Shaping an antibody Fv against a bacterial single-stranded DNA-binding protein

The site considered here poses a mixed chemical problem. A run of glutamates lies beside a patch of aromatic and aliphatic side chains, with a lysine nearby, so a binder has to cover nonpolar surface while accommodating charges of both signs. The target is a single-stranded DNA-binding protein from an Erysipelotrichia bacterium, possibly a single domain of it.

Target sequence: MISDIVVTGTLGKKINSYLRELIIENFNNLTAKKENFIIPIADWFKNENGKFHNLKEGTFVFIRGRIESEAEIGLYVVAETLEIYSYGHVSSM

Starting Fv: VH: EVQLAESGGGLVQPGGSLRLSCAASGFTLSRYTMHWVRQVTGNGLEWVSTIRPSGSTYYSDSVKGRFTVSRENAKNALFLQINGLRAGDTAVYYCARFRILDGPALKLWGRGTLVTVSS VL: DIQMTQSPSSLSASLGDRVTITCRASQTIDDDLNWYQQKPGKAPKLLIYGASSLHIGVPSRFSGSGSGTDFTLTISSLQPEDFATYYCQQNYNPFILTFGQGTRLEIK

Modelled complex:
Amino acid sequence: MISDIVVTGTLGKKINSYLRELIIENFNNLTAKKENFIIPIADWFKNENGKFHNLKEGTFVFIRGRIESEAEIGLYVVAETLEIYSYGHVSSM
Amino acid sequence: EVQLAESGGGLVQPGGSLRLSCAASGFTLSRYTMHWVRQVTGNGLEWVSTIRPSGSTYYSDSVKGRFTVSRENAKNALFLQINGLRAGDTAVYYCARFRILDGPALKLWGRGTLVTVSS
Amino acid sequence: DIQMTQSPSSLSASLGDRVTITCRASQTIDDDLNWYQQKPGKAPKLLIYGASSLHIGVPSRFSGSGSGTDFTLTISSLQPEDFATYYCQQNYNPFILTFGQGTRLEIK
Repeated sequence: MISDIVVTGTLGKKINSYLRELIIENFNNLTAKKENFIIPIADWFKNENGKFHNLKEGTFVFIRGRIESEAEIGLYVVAETLEIYSYGHVSSM
Repeated sequence: EVQLAESGGGLVQPGGSLRLSCAASGFTLSRYTMHWVRQVTGNGLEWVSTIRPSGSTYYSDSVKGRFTVSRENAKNALFLQINGLRAGDTAVYYCARFRILDGPALKLWGRGTLVTVSS
Repeated sequence: DIQMTQSPSSLSASLGDRVTITCRASQTIDDDLNWYQQKPGKAPKLLIYGASSLHIGVPSRFSGSGSGTDFTLTISSLQPEDFATYYCQQNYNPFILTFGQGTRLEIK
């Protein structure tokens, strides 16, 4: 029994050597407003492409992974795969 | 005042068993990833076992199948059941807390409890 | 498991000396390497995390460097309180750890 989650967003601040913020912009259909969510993401599996910690803030990424929990941050995403999108990739508004 | 205190060590014969305890104060133990680390007299530190808030457990190869890490929320305590003890298991056993916001290093350690396996 | 090999296993030095201790990992661990100091009868004390970041309250004479497989702890000018045993520890997987065998630093 595992979680399987897909998220996209822009990389934010480094929290520490394992954790970064992922900034997700959503449109809330109930309020008709754009809202930003911050989800902590971690990369425990450091493969040849897994150095997401070294990517620049603002990099747009596609992440597939699982949900875990640790004290003080609550729920966070563990990245199992990460892809970088090129310049000019923009979410439809 | 966040603290860890190990207990339950003692003298035991080869093949014997002990149950080590690690009592936590100042925080809720079950919400944190916790480690057991041991130190053989005159030798280095050796990671033994880990338990996560989810209940997932990890063991070093030297103890797999013989040691079991667990916790009891009502006691706010971490436990290590150590079975099939050998001379090589003689060590001071520490518990340590992983805190994700501190990064990967272990800042909070207990005082240790000594396990001696007589030959 | 990732093996950590420290060198030397013991070292004698005089006050004011510059001391270097090395640690080698059996595979790349990026910068996921910590250094601990331990005095007899005490639990280990964190000195350096992330290969080179000084833990709060640790004197600036301590420094760490390296990435990948080769790492170094340097004490630029030994003080009397620095005579202890030093351990490196990898946390490439933060839930499966390994320590080096230790380096005992003794007064000459």

Numbering is sequential along each chain, and binder residues are marked VH or VL. Every structure and outcome below comes from prediction, not from laboratory measurement.

Step 1. In VH, L to F at position 101 and G to D at 103 accompany VL P to A at 94 and F to L at 95. Predicted binding is greatly reduced. Originally VH L101 rests against target E72 and I73, while VL P94 and F95 cover target W44. The variant has no reliable binding geometry, so the responsible substitution is unknown.

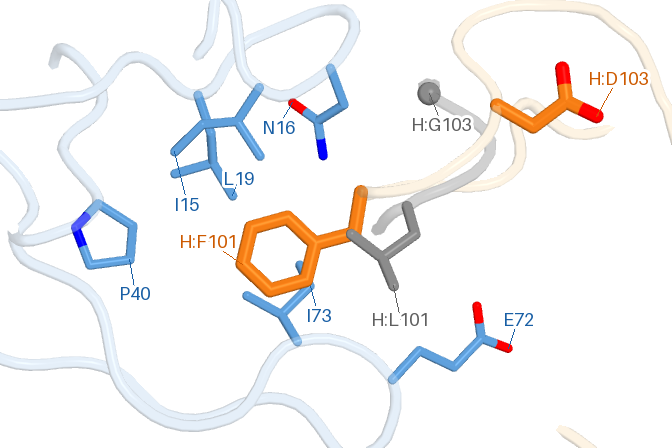
VH L to F at 101 and G to D at 103, with old side chains gray, new ones orange, and target I15, N16, L19, P40, E72 and I73 blue. Dashes in these pictures mark polar contacts in a single prediction; the text follows the consensus of the predictions, so the two can differ.

Step 2. VH Y to N at position 32 and G to E at 103 leave predicted binding essentially unchanged. The asparagine gives up the ring's packing against target A71 and E72, while the glutamate gains hydrogen bonds to target S17. VH R52 also loses its bonds to target E70 and Y76. Gains and losses may cancel, and neither substitution is kept.

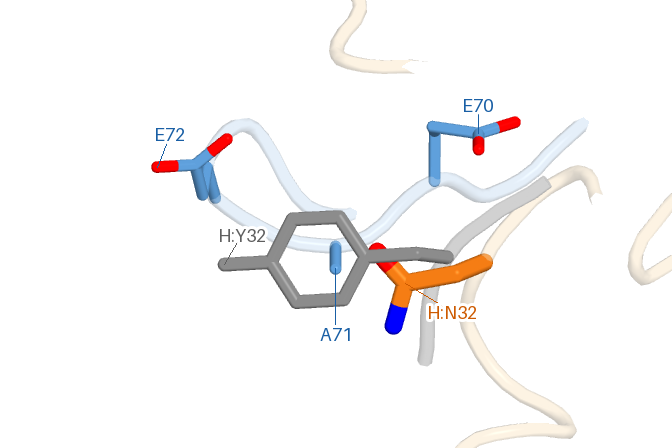
VH Y to N at 32, beside target E70, A71 and E72.

Step 3. With VH R to K at position 99 and VL N to D at 91, predicted binding is about the same. Lysine preserves the salt bridge to target E72, and aspartate the hydrogen bonds to target Y18, so each appears to do its predecessor's job. The starting design remains the running best.

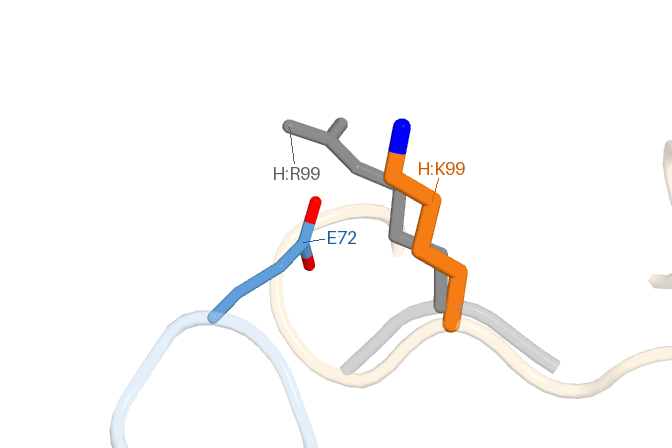
VH R to K at 99, beside target E72.

Step 4. VH Y to K at position 32, R to E at 52 and P to I at 104, with VL P to L at 94, are predicted to diminish binding sharply. VH R52 had formed salt bridges with target E68 and E70. A glutamate there would probably be repelled, although no dependable model of the complex shows this.

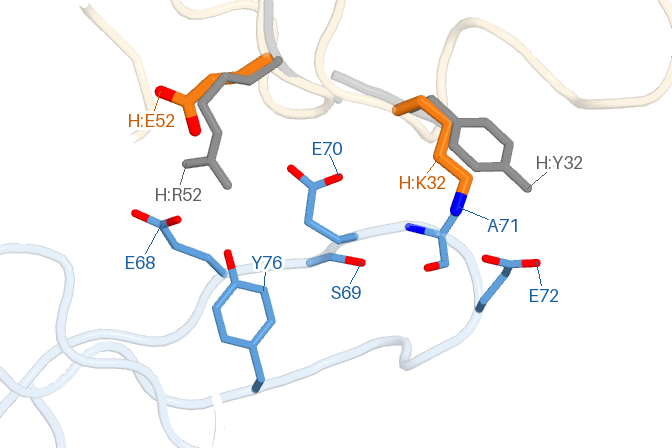
VH Y to K at 32 and R to E at 52, overlaid on the earlier pose near target E68 to E72 and Y76.

Step 5. VH R to E at position 31 and VL N to D at 91 make little difference to predicted binding and are not retained. VH 31 keeps its hydrogen bond to target A71, which joins two backbones and needs no particular side chain. VL D91 here loses steady contact with target Y18, while VH F98 gains contact with target W44.

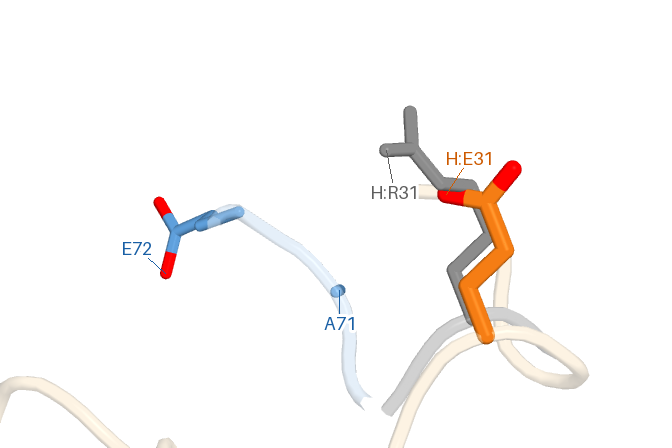
VH R to E at 31, beside target A71 and E72.

Step 6. A variant with VH I to T at position 100 and L to Q at 101 is predicted to bind far more weakly. VH I100 had nestled among target L19, W44, E70, I73 and Y76, with VH L101 against E72 and I73. No convincing complex remains, plausibly because polar side chains suit this largely hydrophobic patch poorly.

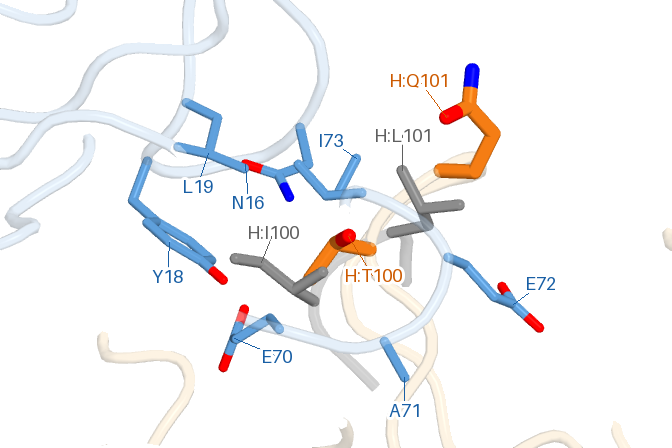
VH I to T at 100 and L to Q at 101, among target N16, Y18, L19 and E70 to I73.

Step 7. VH R to Y at position 52 and L to I at 101 greatly reduce predicted binding. Tyrosine cannot reproduce the arginine's salt bridges to target E68 and E70, and isoleucine branches differently from the leucine that met target I73. Either could explain why the Fv is no longer placed with confidence.

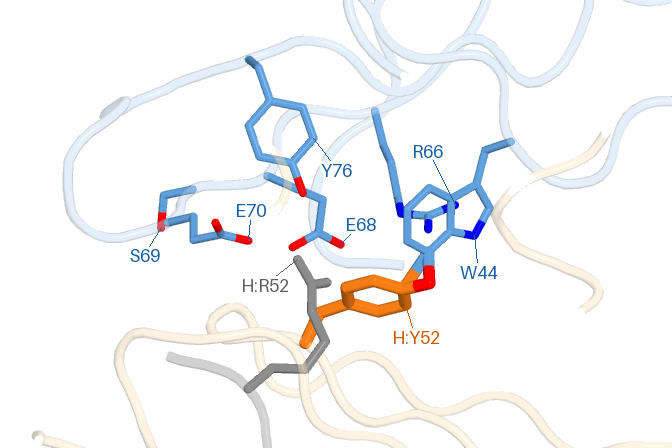
VH R to Y at 52, near target W44, R66, E68, E70 and Y76.

Step 8. VH D to S at position 102 and P to I at 104 are predicted to boost binding, and both enter the running best. The proline touched target Y18, whereas isoleucine lies against both Y18 and N16. The aspartate had no steady contact and serine only grazes target E72, but the backbones of VH I100 and L101 now hydrogen-bond to that glutamate. VL D30 gains a salt bridge to target K46, while VH R52 loses its bonds to target E70 and Y76. Broader packing and less negative charge near E72 may both contribute.

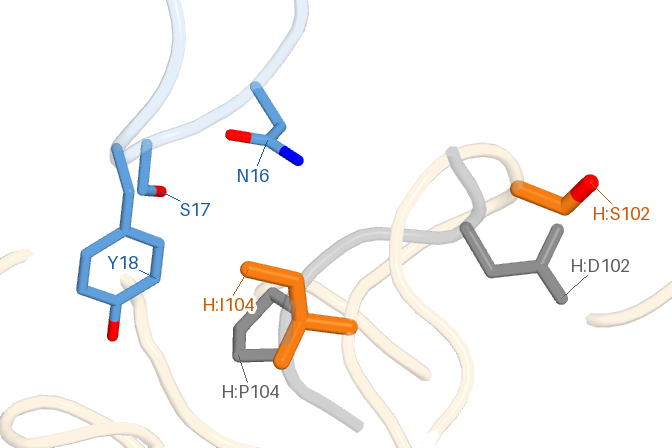
VH P to I at 104 and D to S at 102, with target N16, S17 and Y18.

Step 9. After VL Y to N at position 92 and F to G at 95, predicted binding is much reduced. The tyrosine had leaned on target K46, and the phenylalanine on target W44 and F45. Removing both rings probably strips away useful packing, though the variant's own contacts cannot be established.

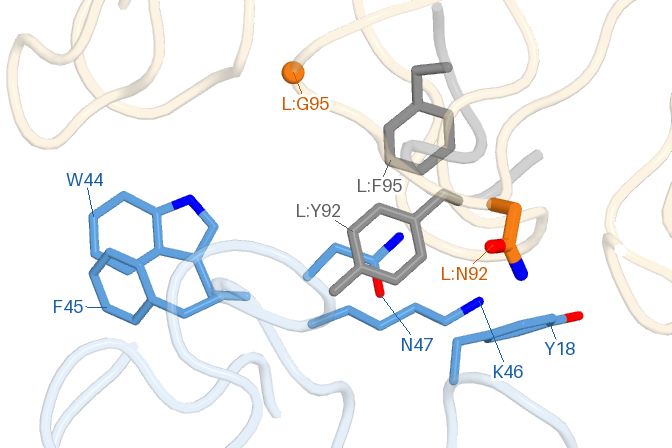
VL Y to N at 92 and F to G at 95, facing target Y18, W44, F45 and K46.

Step 10. VH R to W at position 31 and I to M at 104, with VL Y to W at 92 and F to Y at 95, give an Fv predicted to bind much more weakly. The replaced VH residues had touched target A71, N16 and Y18, and the VL pair target Y18 and W44 to K46. Larger rings may crowd these contacts, but no trustworthy structure confirms it.

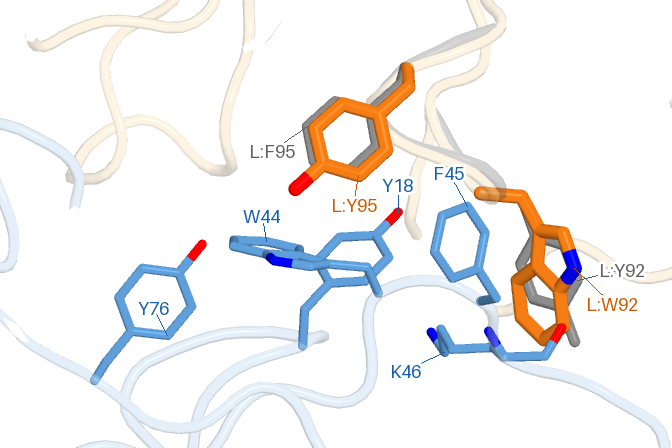
VL Y to W at 92 and F to Y at 95, overlaid on the earlier pose near target Y18, W44, F45 and K46.

Step 11. VH S to L at position 54, Y to F at 58 and L to I at 101 join VL N to D at 91. Predicted binding falls steeply, and no clear pose emerges. VH S54 and Y58 had only brushed the target, whereas VH L101 engaged target E72 and VL N91 target Y18. Isoleucine at VH 101, shared with step 7, is a suspect but is not tested alone.

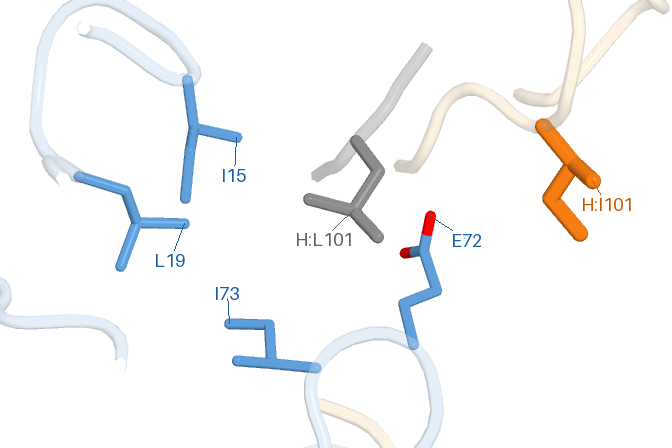
VH L to I at 101, overlaid on the earlier pose near target I15, L19, E72 and I73.

Step 12. VH Y to W at position 58, R to P at 99 and S to F at 102, with VL F to K at 95, are predicted to diminish binding severely. The three VH residues had made only glancing contacts, while VL F95 lay on target W44 and F45. The new geometry is uncertain, but lysine would bring charge to those rings, and proline could distort the VH loop.

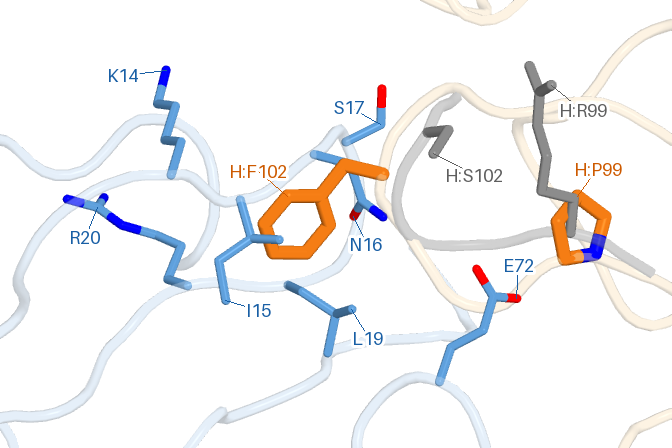
VH S to F at 102 and R to P at 99, overlaid on the earlier pose near target K14 to S17, L19, R20 and E72.

Step 13. With VH R to H at position 99 and VL D to L at 30, predicted binding is effectively unchanged, and the running best stands. Histidine skims target E72 as arginine did. Leucine forfeits the salt bridge to target K46, which is perhaps dispensable or offset by added packing from VH F98 and I100.

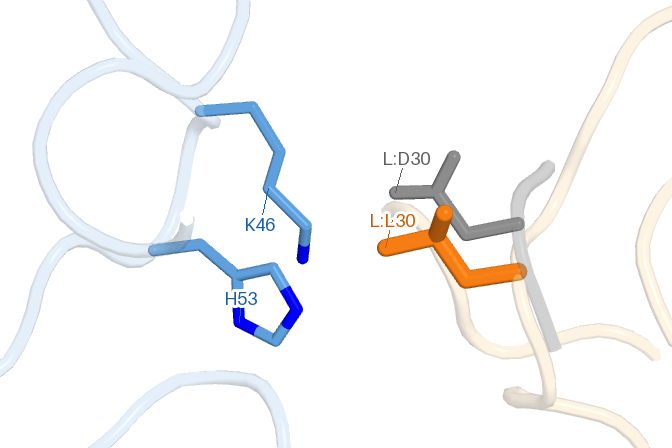
VL D to L at 30, beside target K46 and H53.

Step 14. VH R to Q at position 31, S to D at 56 and G to A at 103 are combined with VL D to S at 31. Predicted binding is improved, and all four are carried forward. VH Q31 keeps the contacts with target A71, while VH A103 and VL S31 make no steady contact. VH D56 even brings a like charge near target E68. Elsewhere, hydrogen bonds are exchanged, with the VH L101 backbone switching from target E72 to N16. These contacts do not clearly explain the gain.

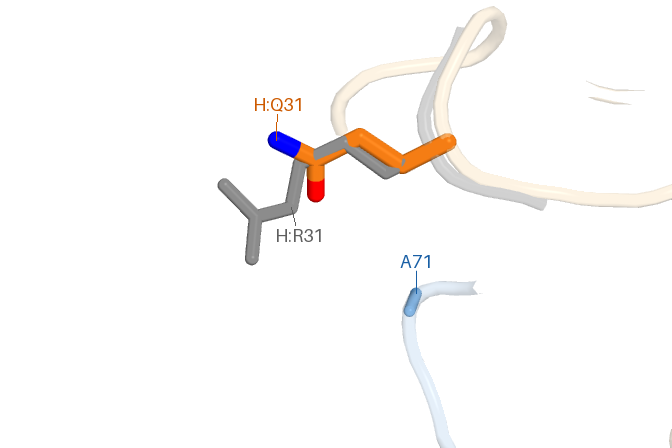
VH R to Q at 31, beside target A71.

Step 15. VH S to N at position 102, with VL N to K at 91, P to V at 94 and F to Y at 95, strongly reduces predicted binding. VL N91 had hydrogen-bonded to target Y18, while VL P94 and F95 together covered target Y18, W44 and F45. The variant finds no reliable placement, suggesting that the fit against these rings is disturbed.

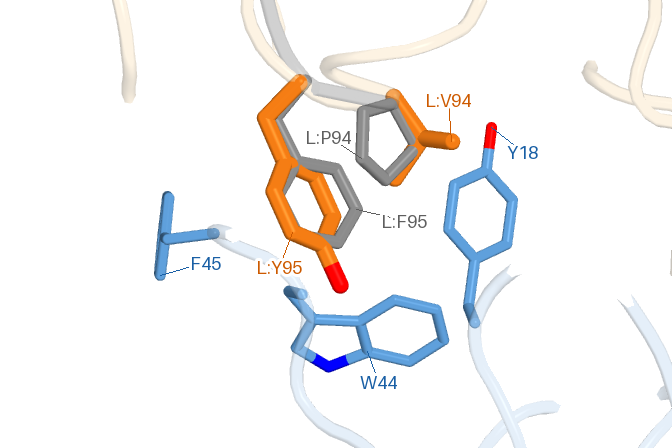
VL F to Y at 95 and P to V at 94, overlaid on the earlier pose near target Y18, W44 and F45.

Step 16. Carrying VH I to R at position 100 and VL N to D at 91, the Fv is predicted to bind far more weakly. The isoleucine had sat among target Y18, W44, E70 and I73, and the asparagine had bonded to Y18. No credible complex results. Since VL D91 is tolerated in steps 3 and 5, the likelier cause is a long, charged arginine in a hydrophobic position.

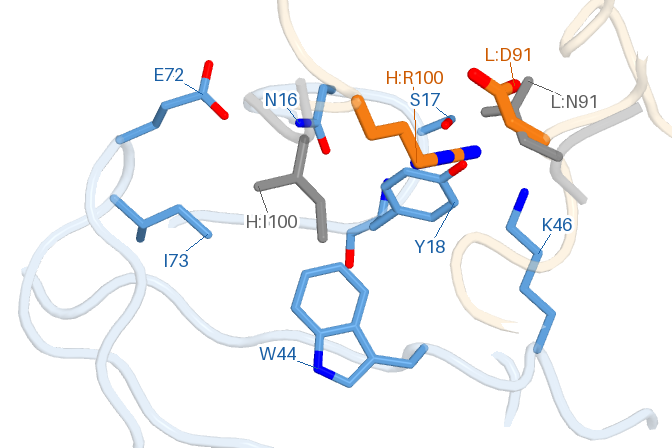
VH I to R at 100 and VL N to D at 91, overlaid on the earlier pose near target N16, Y18, W44, K46, E72 and I73.

Step 17. VH Q to R at position 31 and D to S at 56 reduce predicted binding and are not kept. Contacts with target A71 persist, and serine removes the like charge near target E68, so the contacts do not explain the loss. Because this reverses half of step 14, at least one of VH Q31 and D56 appears to help.

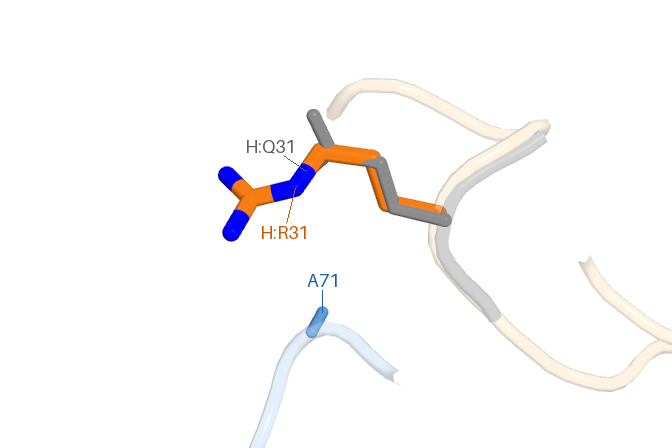
VH Q to R at 31, beside target A71.

The best design overall is that of step 14. It differs from the start by VH Q31, D56, S102, A103 and I104 and VL S31. It is predicted to bind far more tightly than the starting Fv, with moderate confidence in the modelled interface.

Final Fv: VH: EVQLAESGGGLVQPGGSLRLSCAASGFTLSQYTMHWVRQVTGNGLEWVSTIRPSGDTYYSDSVKGRFTVSRENAKNALFLQINGLRAGDTAVYYCARFRILSAIALKLWGRGTLVTVSS VL: DIQMTQSPSSLSASLGDRVTITCRASQTIDSDLNWYQQKPGKAPKLLIYGASSLHIGVPSRFSGSGSGTDFTLTISSLQPEDFATYYCQQNYNPFILTFGQGTRLEIK

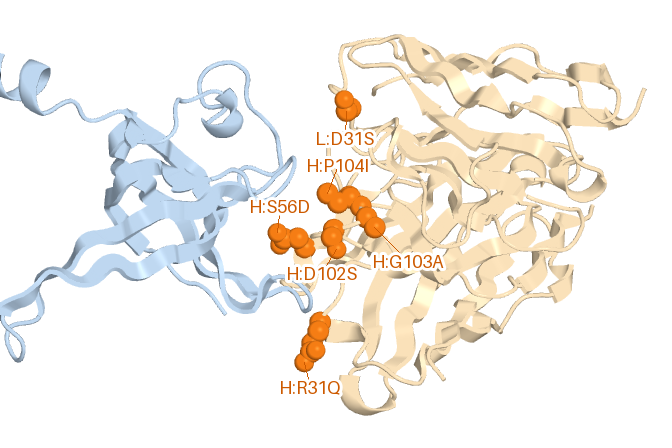
The final complex, with the target pale blue, the binder pale orange, and side chains that differ from the start as orange spheres.

The predictions favor an aliphatic centre, with VH I100 against target Y18, W44 and I73, and VH L101 against target E72 and I73. They also prefer VH I104, lying on target N16 and Y18, paired with the small, neutral VH S102. Alongside, the compact VL P94 and aromatic VL F95 cover the target's rings, and VL Y92 leans on target K46. Polar partners complete the interface: VH R52, T33 and R99 meet target E68, E70 and E72 respectively, and VL D32 meets target K46. VH Q31 and D56 are favored as a pair, for no evident structural reason.

Lysine or histidine appears tolerable at VH 99. The predictions argue against polar or charged residues at VH 100, loss of the positive charge at VH 52, and replacement of VH L101 or VL Y92, P94 or F95, even by similar side chains. Each of these cautions rests on combined substitutions, so the evidence is stronger for preserving the group than for any single member.